# A minibinder against a Streptomyces tetratricopeptide repeat protein

The target, a Streptomyces tetratricopeptide repeat protein or possibly one domain of it, had this sequence: MSTGHSPQGSRPEPTVAPQTPAPCTPADDTTAAQQEATKSELLRLYWFIHVRLRQNHSSEGDWERLGRMTGRGEAAIELGRLDAARTEFERLREMAQQWSDHPEYRQAVEGQA

The starting binder, 79 residues long, had this one: MPFFDSEDDEEIVELKEVLFQMKILDLFRGDAEMYREIYERYVRKARRLLRRLEEYGDEERAEIVDSLERELRRIVRRR

Structure prediction before any mutation:
């Protein structure tokens, strides 16, 4: 009975759990989750186009457009500027339309299989 | 007195754009002579934007700006 003796030795080390810095305003937890989901959609569309440009050995102008729209879109999302983000999404979707018959196009543009 | 600092947000957006352009230009490193000049112009533009954001920037955006500065340092060091 006097047994409180299961002292096991190794204490779990400090977690490597992500101590995510959440620099957003503290009252907007749903906003942070929405931002991450929206950034994931942006990056999915970006990578669809990225692969297409690499396969086609596309011009520097095409790469410049892709980088501009994607960088501006990501920043707009992080700043909570939804109208600016929507504009960049539409520009990326317009760029992606030249591959509208690609099997992955719908998933990249609509975010659903 | 302005209620929003939309000019800071535009400079943050432009800085993020420049960082993306630099990452894409790394795909063309094999043609280094022409792309080095363009790359160096982007580096100068990114540093200019950072300086303005640090001098006139909104304190609420300071963490984003610090993150972008660290990203710039990573990109430049990798080369």

The site was mostly helical. Along the target it ran from Glu60 and Trp63, past Gly67 and Gly71, to Leu79 and the loop residue Arg81, with charged side chains such as Glu64, Arg68, Arg72 and Glu74 on either side. The binder laid its first helix along this stretch, while its second and third helices touched the two ends.

All structures and effects on binding here were inferred by computation, not observed. Each round changed the best design so far, which we will call the reference, and was judged against it.

## The edges of the site

We began with alanine in place of the binder's Tyr35, and the variant was predicted to perform like the reference. The tyrosine had rested against the target's Glu60. Alanine made no lasting contact, the binder shifted, and its Arg61 no longer sat close to the like charge of the target's Arg81. The ring seemed dispensable, though that relief may have masked a cost. Tyr35 stayed.

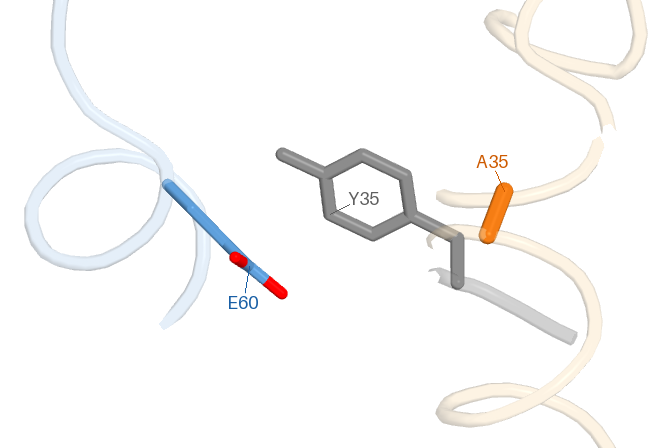
Alanine in place of Tyr35 near the target's Glu60, with the old side chain gray, the new one orange and target residues blue. These views use one predicted model apiece and draw its polar contacts as dashes; a bond that most other predictions lack is treated as absent in the text.

With alanine in place of Glu63, on the binder's third helix, one would expect binding just as tight as the reference's. The glutamate had only grazed the target's Pro23, so there was apparently little to lose. The reference stood.

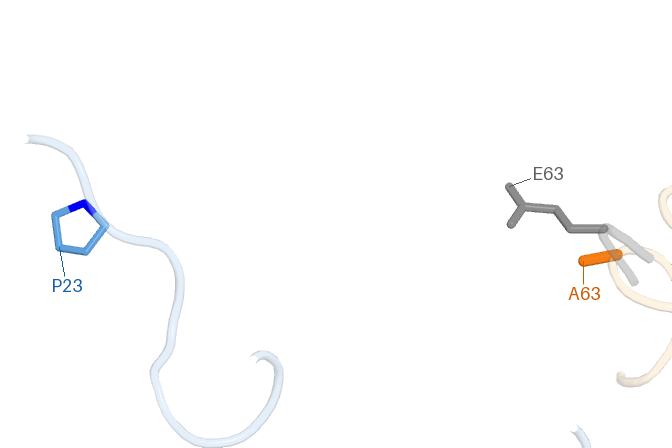
Alanine in place of Glu63, with the target's Pro23.

## The surface around Gly67 and Gly71

Isoleucine in place of Gln21, on the first helix, was predicted to enhance affinity greatly. The glutamine had lain against the target's Glu64 and Gly67 and hydrogen-bonded to the backbone of Glu64. Isoleucine gave up that bond, kept both neighbors and reached Arg68, while the binder's Tyr42 gained a hydrogen bond to Glu64. Glycine leaves a helix surface exposed, and a branched, nonpolar side chain probably covered it better. This became the reference.

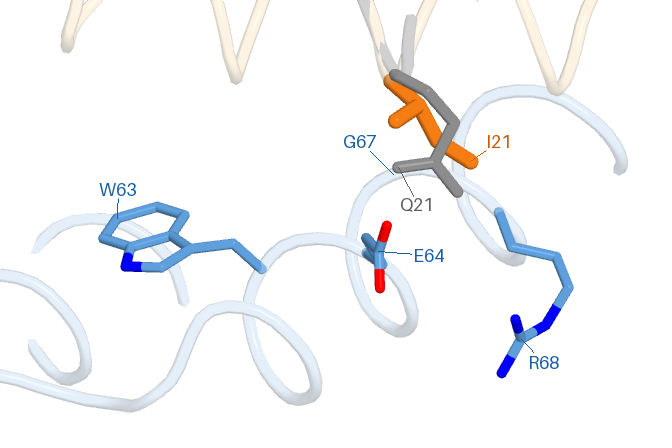
Isoleucine in place of Gln21, with the target's Trp63, Glu64, Gly67 and Arg68.

With leucine in place of both Glu17 and Phe20, predicted binding worsened sharply, and the binder could not be placed reliably. Glu17 had lain along the target's Arg68 and Arg72, forming a salt bridge with the latter. Phe20 had covered Tyr46, Gly67, Thr70 and Gly71. The pair of changes removed a charge and a flat ring together, so we could not divide the blame. Both were dropped.

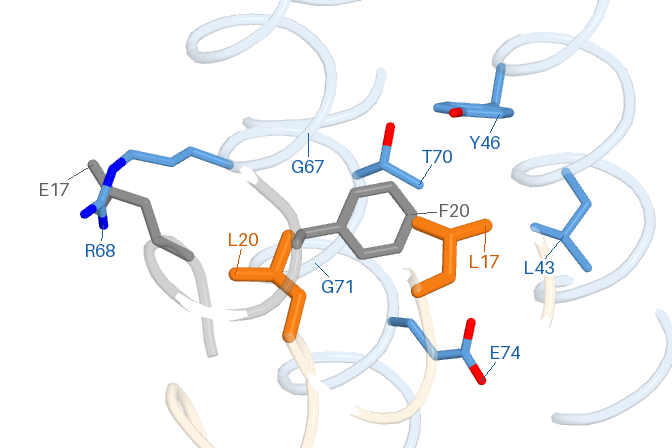
Leucine in place of Glu17 and Phe20, with target residues including Tyr46, Gly67, Arg68, Thr70 and Gly71.

## Glu78, His50 and Leu79

Next came arginine in place of the binder's Ser67, and modelled binding surpassed that of the reference. The serine, on the third helix, had made no regular contact. Arginine was long enough to form a salt bridge with the target's Glu78, while the binder's Lys16 lost its own bridge to that residue. The third helix plausibly gained a useful tether, and the change was carried forward.

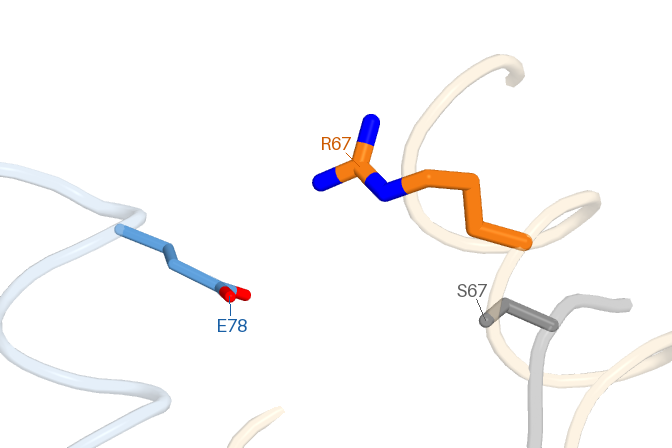
Arginine in place of Ser67, with the target's Glu78.

We then assessed proline in place of Leu27, at the end of the first helix, and the binder was predicted to underperform the reference. Leucine had just brushed the target's His50, and proline held no contact. Elsewhere the binder's Lys16, Ile24 and Met34 gained contacts with the target's Glu78, Tyr46 and Glu60 respectively, but its Ile12 came off Leu79. Proline lacks a backbone amide hydrogen and may have distorted the helix end. Leucine remained.

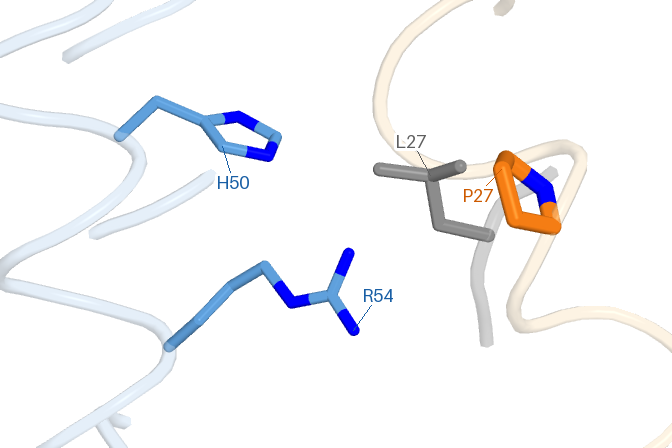
Proline in place of Leu27, with the target's His50 and Arg54.

Given phenylalanine in place of Arg61, one would expect far weaker binding. The arginine had leaned on the target's Leu79 from the third helix, and without it no convincing complex emerged. A ring might seem a natural partner for leucine, but perhaps this spot needed a flexible chain with a water-friendly tip. The change was discarded.

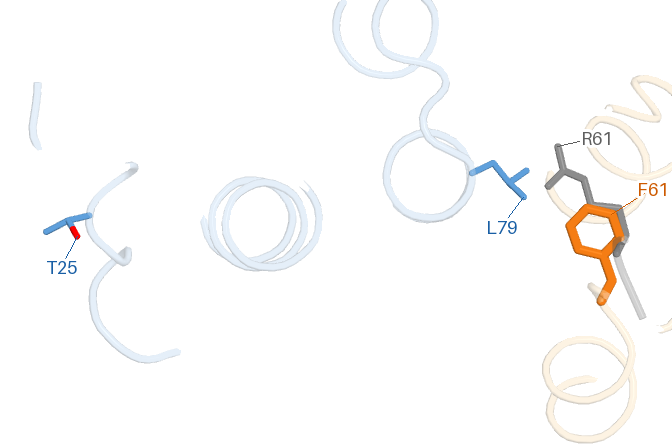
Phenylalanine in place of Arg61, with the target's Thr25 and Leu79.

Glycine in place of Asp9 was classed as strongly affinity-lowering in the prediction. The aspartate, early in the first helix, had also touched the target's Leu79, and the variant had no dependable placement. Glycine both removes that side chain and tends to loosen a helix, and either effect could have mattered. Asp9 was retained.

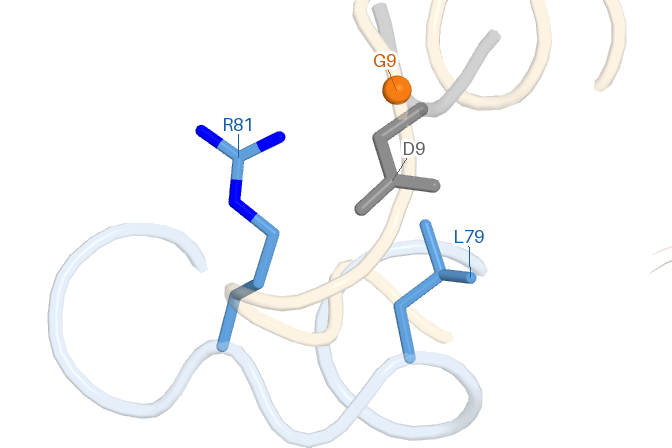
Glycine in place of Asp9, laid onto the earlier design's pose, with the target's Leu79 and Arg81.

## The binder's loops

With tyrosine in place of Phe4 and serine in place of Leu27, computed binding improved. Phe4, in the N-terminal loop, had scarcely reached the target's Arg81. Tyrosine settled against Arg81 and Ala84, and the binder's Phe3 gained a backbone hydrogen bond to Arg81. At the other end, serine traded leucine's glancing contact with His50 for a hydrogen bond to the target's Arg54. Either hydroxyl could suit its arginine-bearing surroundings, and neither change was tested alone. Both entered the reference.

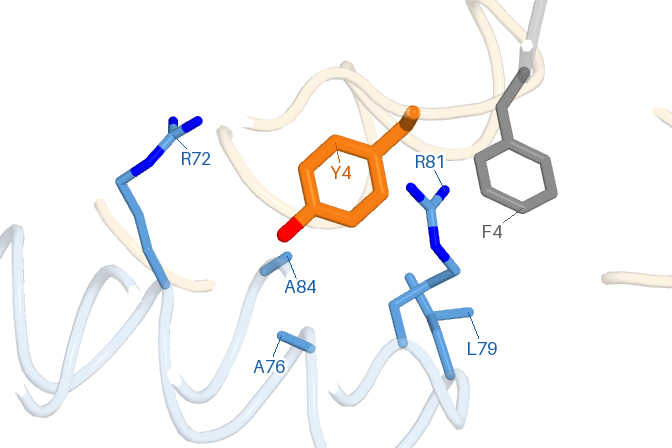
Tyrosine in place of Phe4, with the old binder laid onto the new pose and target residues including Leu79, Arg81 and Ala84.

For aspartate in place of Gly30, predicted binding trailed far behind the reference's. Neither residue held a contact with the target, yet the binder shifted and its Ser27 lost the bond to the target's Arg54. Glycine permits backbone angles that other residues find costly, so the loop after the first helix may have depended on it. Glycine stayed.

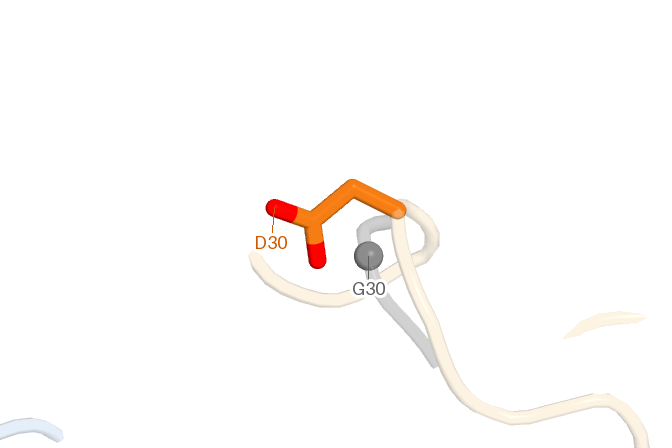
Aspartate in place of Gly30, with the old binder laid onto the new pose and no target residue close enough to draw.

We assessed isoleucine in place of Phe28 together with valine in place of Ile38, and the modelled binder underperformed the reference. Phe28 had lain against the target's Arg54 and Trp63, and Ile38, on the second helix, against Glu60. The variant docked differently, with residue 28 on Arg68, Gly71 and Arg72, and residue 38 on Ala75, Glu78 and Leu79. Shrinking both side chains may have cost the fit that held the original arrangement. Neither change was kept.

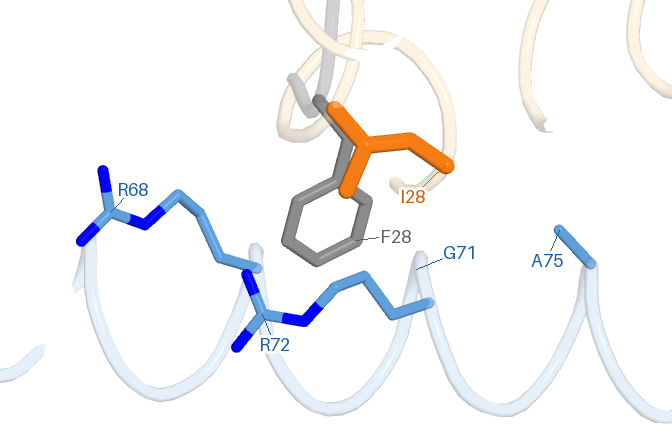
Isoleucine in place of Phe28, with the old binder laid onto the new pose and the target's Arg68, Gly71, Arg72 and Ala75.

## The third helix and its surroundings

With methionine in place of the binder's Glu63, one would expect the target to be held about as tightly as before. The binder moved somewhat, but neither side chain engaged the target consistently, leaving a nonpolar group little to bury. The reference was unchanged.

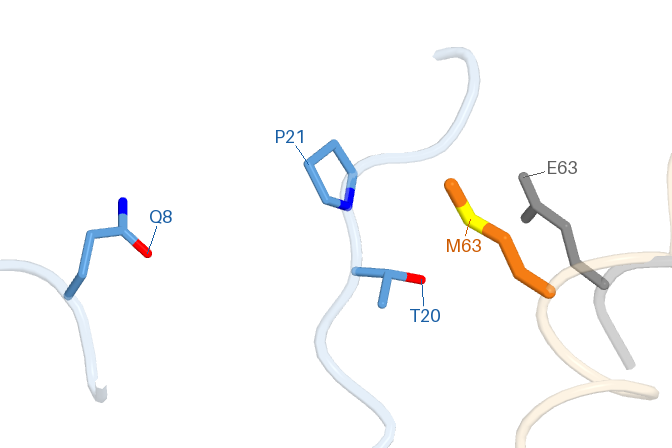
Methionine in place of Glu63, with the target's Gln8, Thr20 and Pro21.

Arginine in place of the same Glu63 was predicted to preserve affinity. It too found no lasting partner. Small, nonpolar and oppositely charged replacements had now fared alike, suggesting that the position lay outside the working interface. We stayed with glutamate.

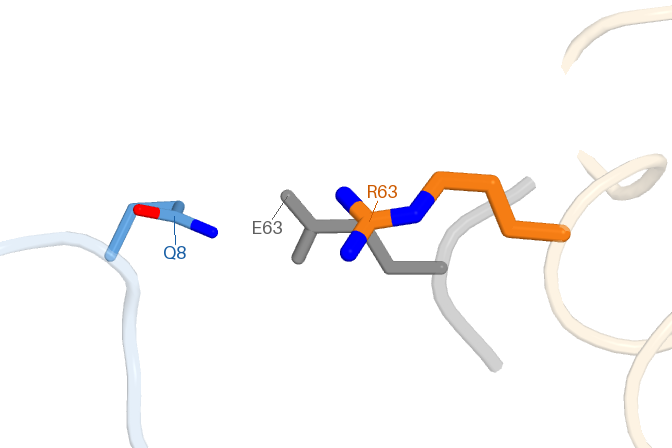
Arginine in place of Glu63, with the target's Gln8.

With tyrosine in place of Glu14 and methionine in place of Ala62, predicted binding worsened greatly. Neither original residue had a stable target contact, yet the variant could not be docked with confidence. The contacts did not explain this, although added bulk might have disturbed the binder's own helices. The pair was set aside.

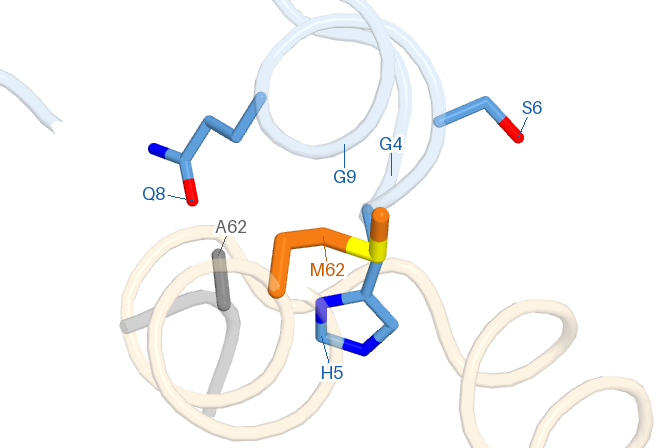
Methionine in place of Ala62, laid onto the earlier design's pose, with target residues including His5, Ser6 and Gln8.

## The middle of the first helix

With serine in place of Lys16 and lysine in place of Met34, computed binding surpassed the reference's. Lys16 had stretched over the target's Gly71, Glu74 and Ala75, with a salt bridge to Glu74. Serine instead hydrogen-bonded to the backbone of Gly71, and the binder's Phe20 gained contact with Glu74. Residue 34 merely lost a faint touch on the target's Glu60. A shorter residue 16 may have allowed a closer fit, but its effect was not isolated. Both changes were carried forward.

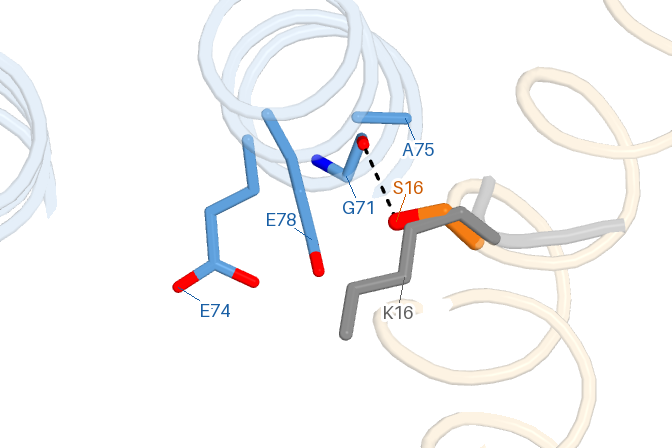
Serine in place of Lys16, with the target's Gly71, Glu74, Ala75 and Glu78.

We assessed tryptophan in place of Phe20, and the binder was predicted to fall far short of the reference. Phenylalanine by then nestled among the target's Leu43, Tyr46, Gly67, Thr70, Gly71 and Glu74. With tryptophan no trustworthy complex appeared, probably because the double ring was too large for that hollow. Phe20 stayed.

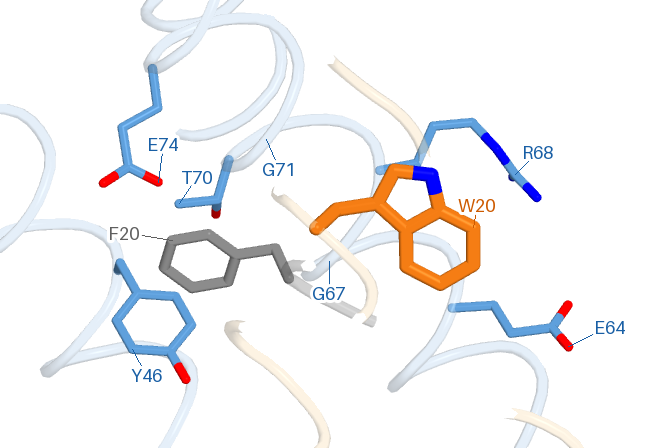
Tryptophan in place of Phe20, with target residues including Tyr46, Gly67, Thr70, Gly71 and Glu74.

With arginine in place of Glu17 and isoleucine in place of Tyr42, one would expect much weaker binding. The variant's position on the target was uncertain. A positive charge replaced the glutamate that had lain by the target's Arg68 and bridged to Arg72, and isoleucine could not supply tyrosine's hydrogen bond to the target's Glu64. Either loss could have been responsible, and both changes were rejected.

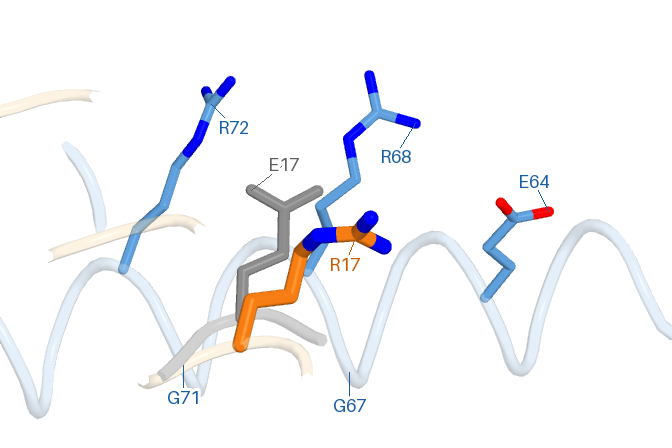
Arginine in place of Glu17, with the target's Glu64, Gly67, Arg68, Gly71 and Arg72.

## Around the Leu79 end

Proline in place of the binder's Glu59 was predicted to be affinity-preserving. Neither residue made a persistent contact with the target. The position lay near the start of the third helix, where proline is often more easily accommodated. The reference stood.

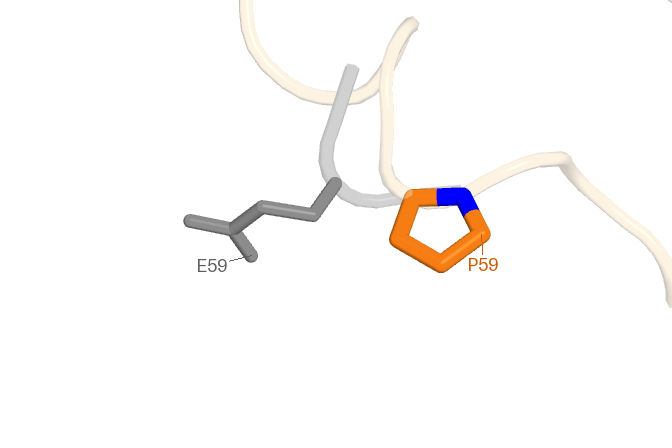
Proline in place of Glu59, with no target residue close enough to draw.

With glutamate in place of Asp9, predicted binding held. The longer side chain stayed on the target's Leu79 and added a salt bridge to Arg81. The binder's Phe3 gained contacts with the target's Asp83 and Ala84, while its Pro2 left Ala84. An exposed salt bridge competes with water, which may explain why it brought no clear benefit. Asp9 remained.

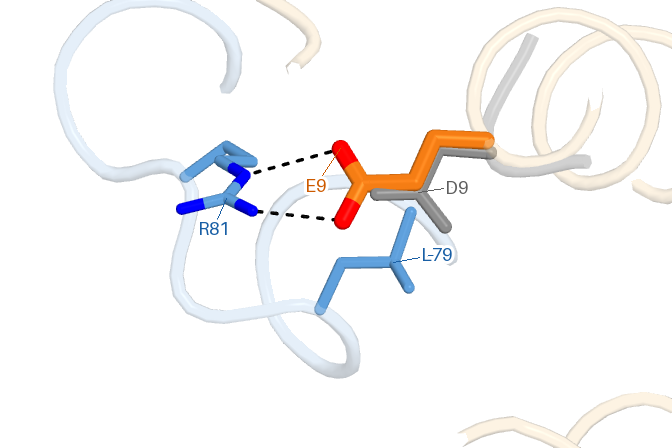
Glutamate in place of Asp9, with the target's Leu79 and Arg81.

## What this target wanted

The best design carried Tyr4, Ser16, Ile21, Ser27, Lys34 and Arg67, and was predicted to bind far better than the start, with a confidently modelled interface.

Its sequence was: MPFYDSEDDEEIVELSEVLFIMKILDSFRGDAEKYREIYERYVRKARRLLRRLEEYGDEERAEIVDRLERELRRIVRRR

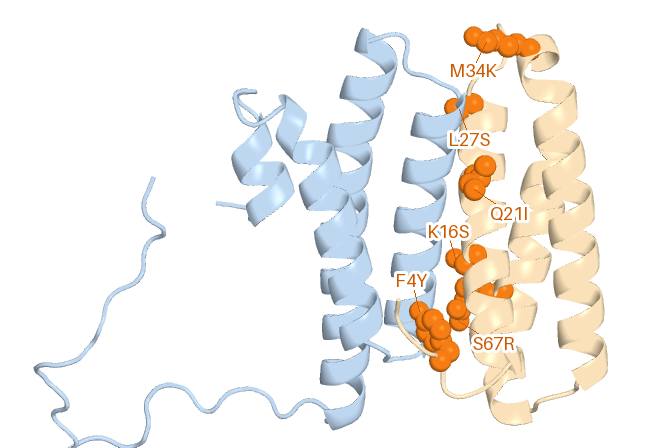
The whole final complex, with the target pale blue, the binder pale orange and side chains that differ from the start as orange spheres.

The predictions favored close, nonpolar cover over the target's Gly67 and Gly71. On the binder, that meant isoleucine at 21, the largest gain from a single change, and phenylalanine at 20, with Val13, Ile24 and Phe28 extending the cover toward the target's Ala75 and Trp63. Around this core, they favored arginine at 67 facing the target's Glu78. Glutamate at 17 paired with the target's Arg72 and tyrosine at 42 with its Glu64, though neither was tested alone.

The target's Leu79 was surrounded by the binder's Asp9, Ile12, Arg61 and Ile64, and either acidic residue served at 9. Tyrosine at 4 and serines at 16 and 27 were favored only as parts of paired changes, and the bond from Ser27 to the target's Arg54 was not among the final contacts. Binder positions 35, 59 and 63 tolerated what was tried.

The predictions argued against tryptophan at 20, phenylalanine at 61, glycine at 9, proline at 27 and aspartate for the loop glycine at 30. They also disfavored shrinking 28 and 38 together, enlarging 14 and 62 together, and both pairs that removed the acid at 17. Above all, they favored a snug fit over the target's glycines, with complementary charges around the rim.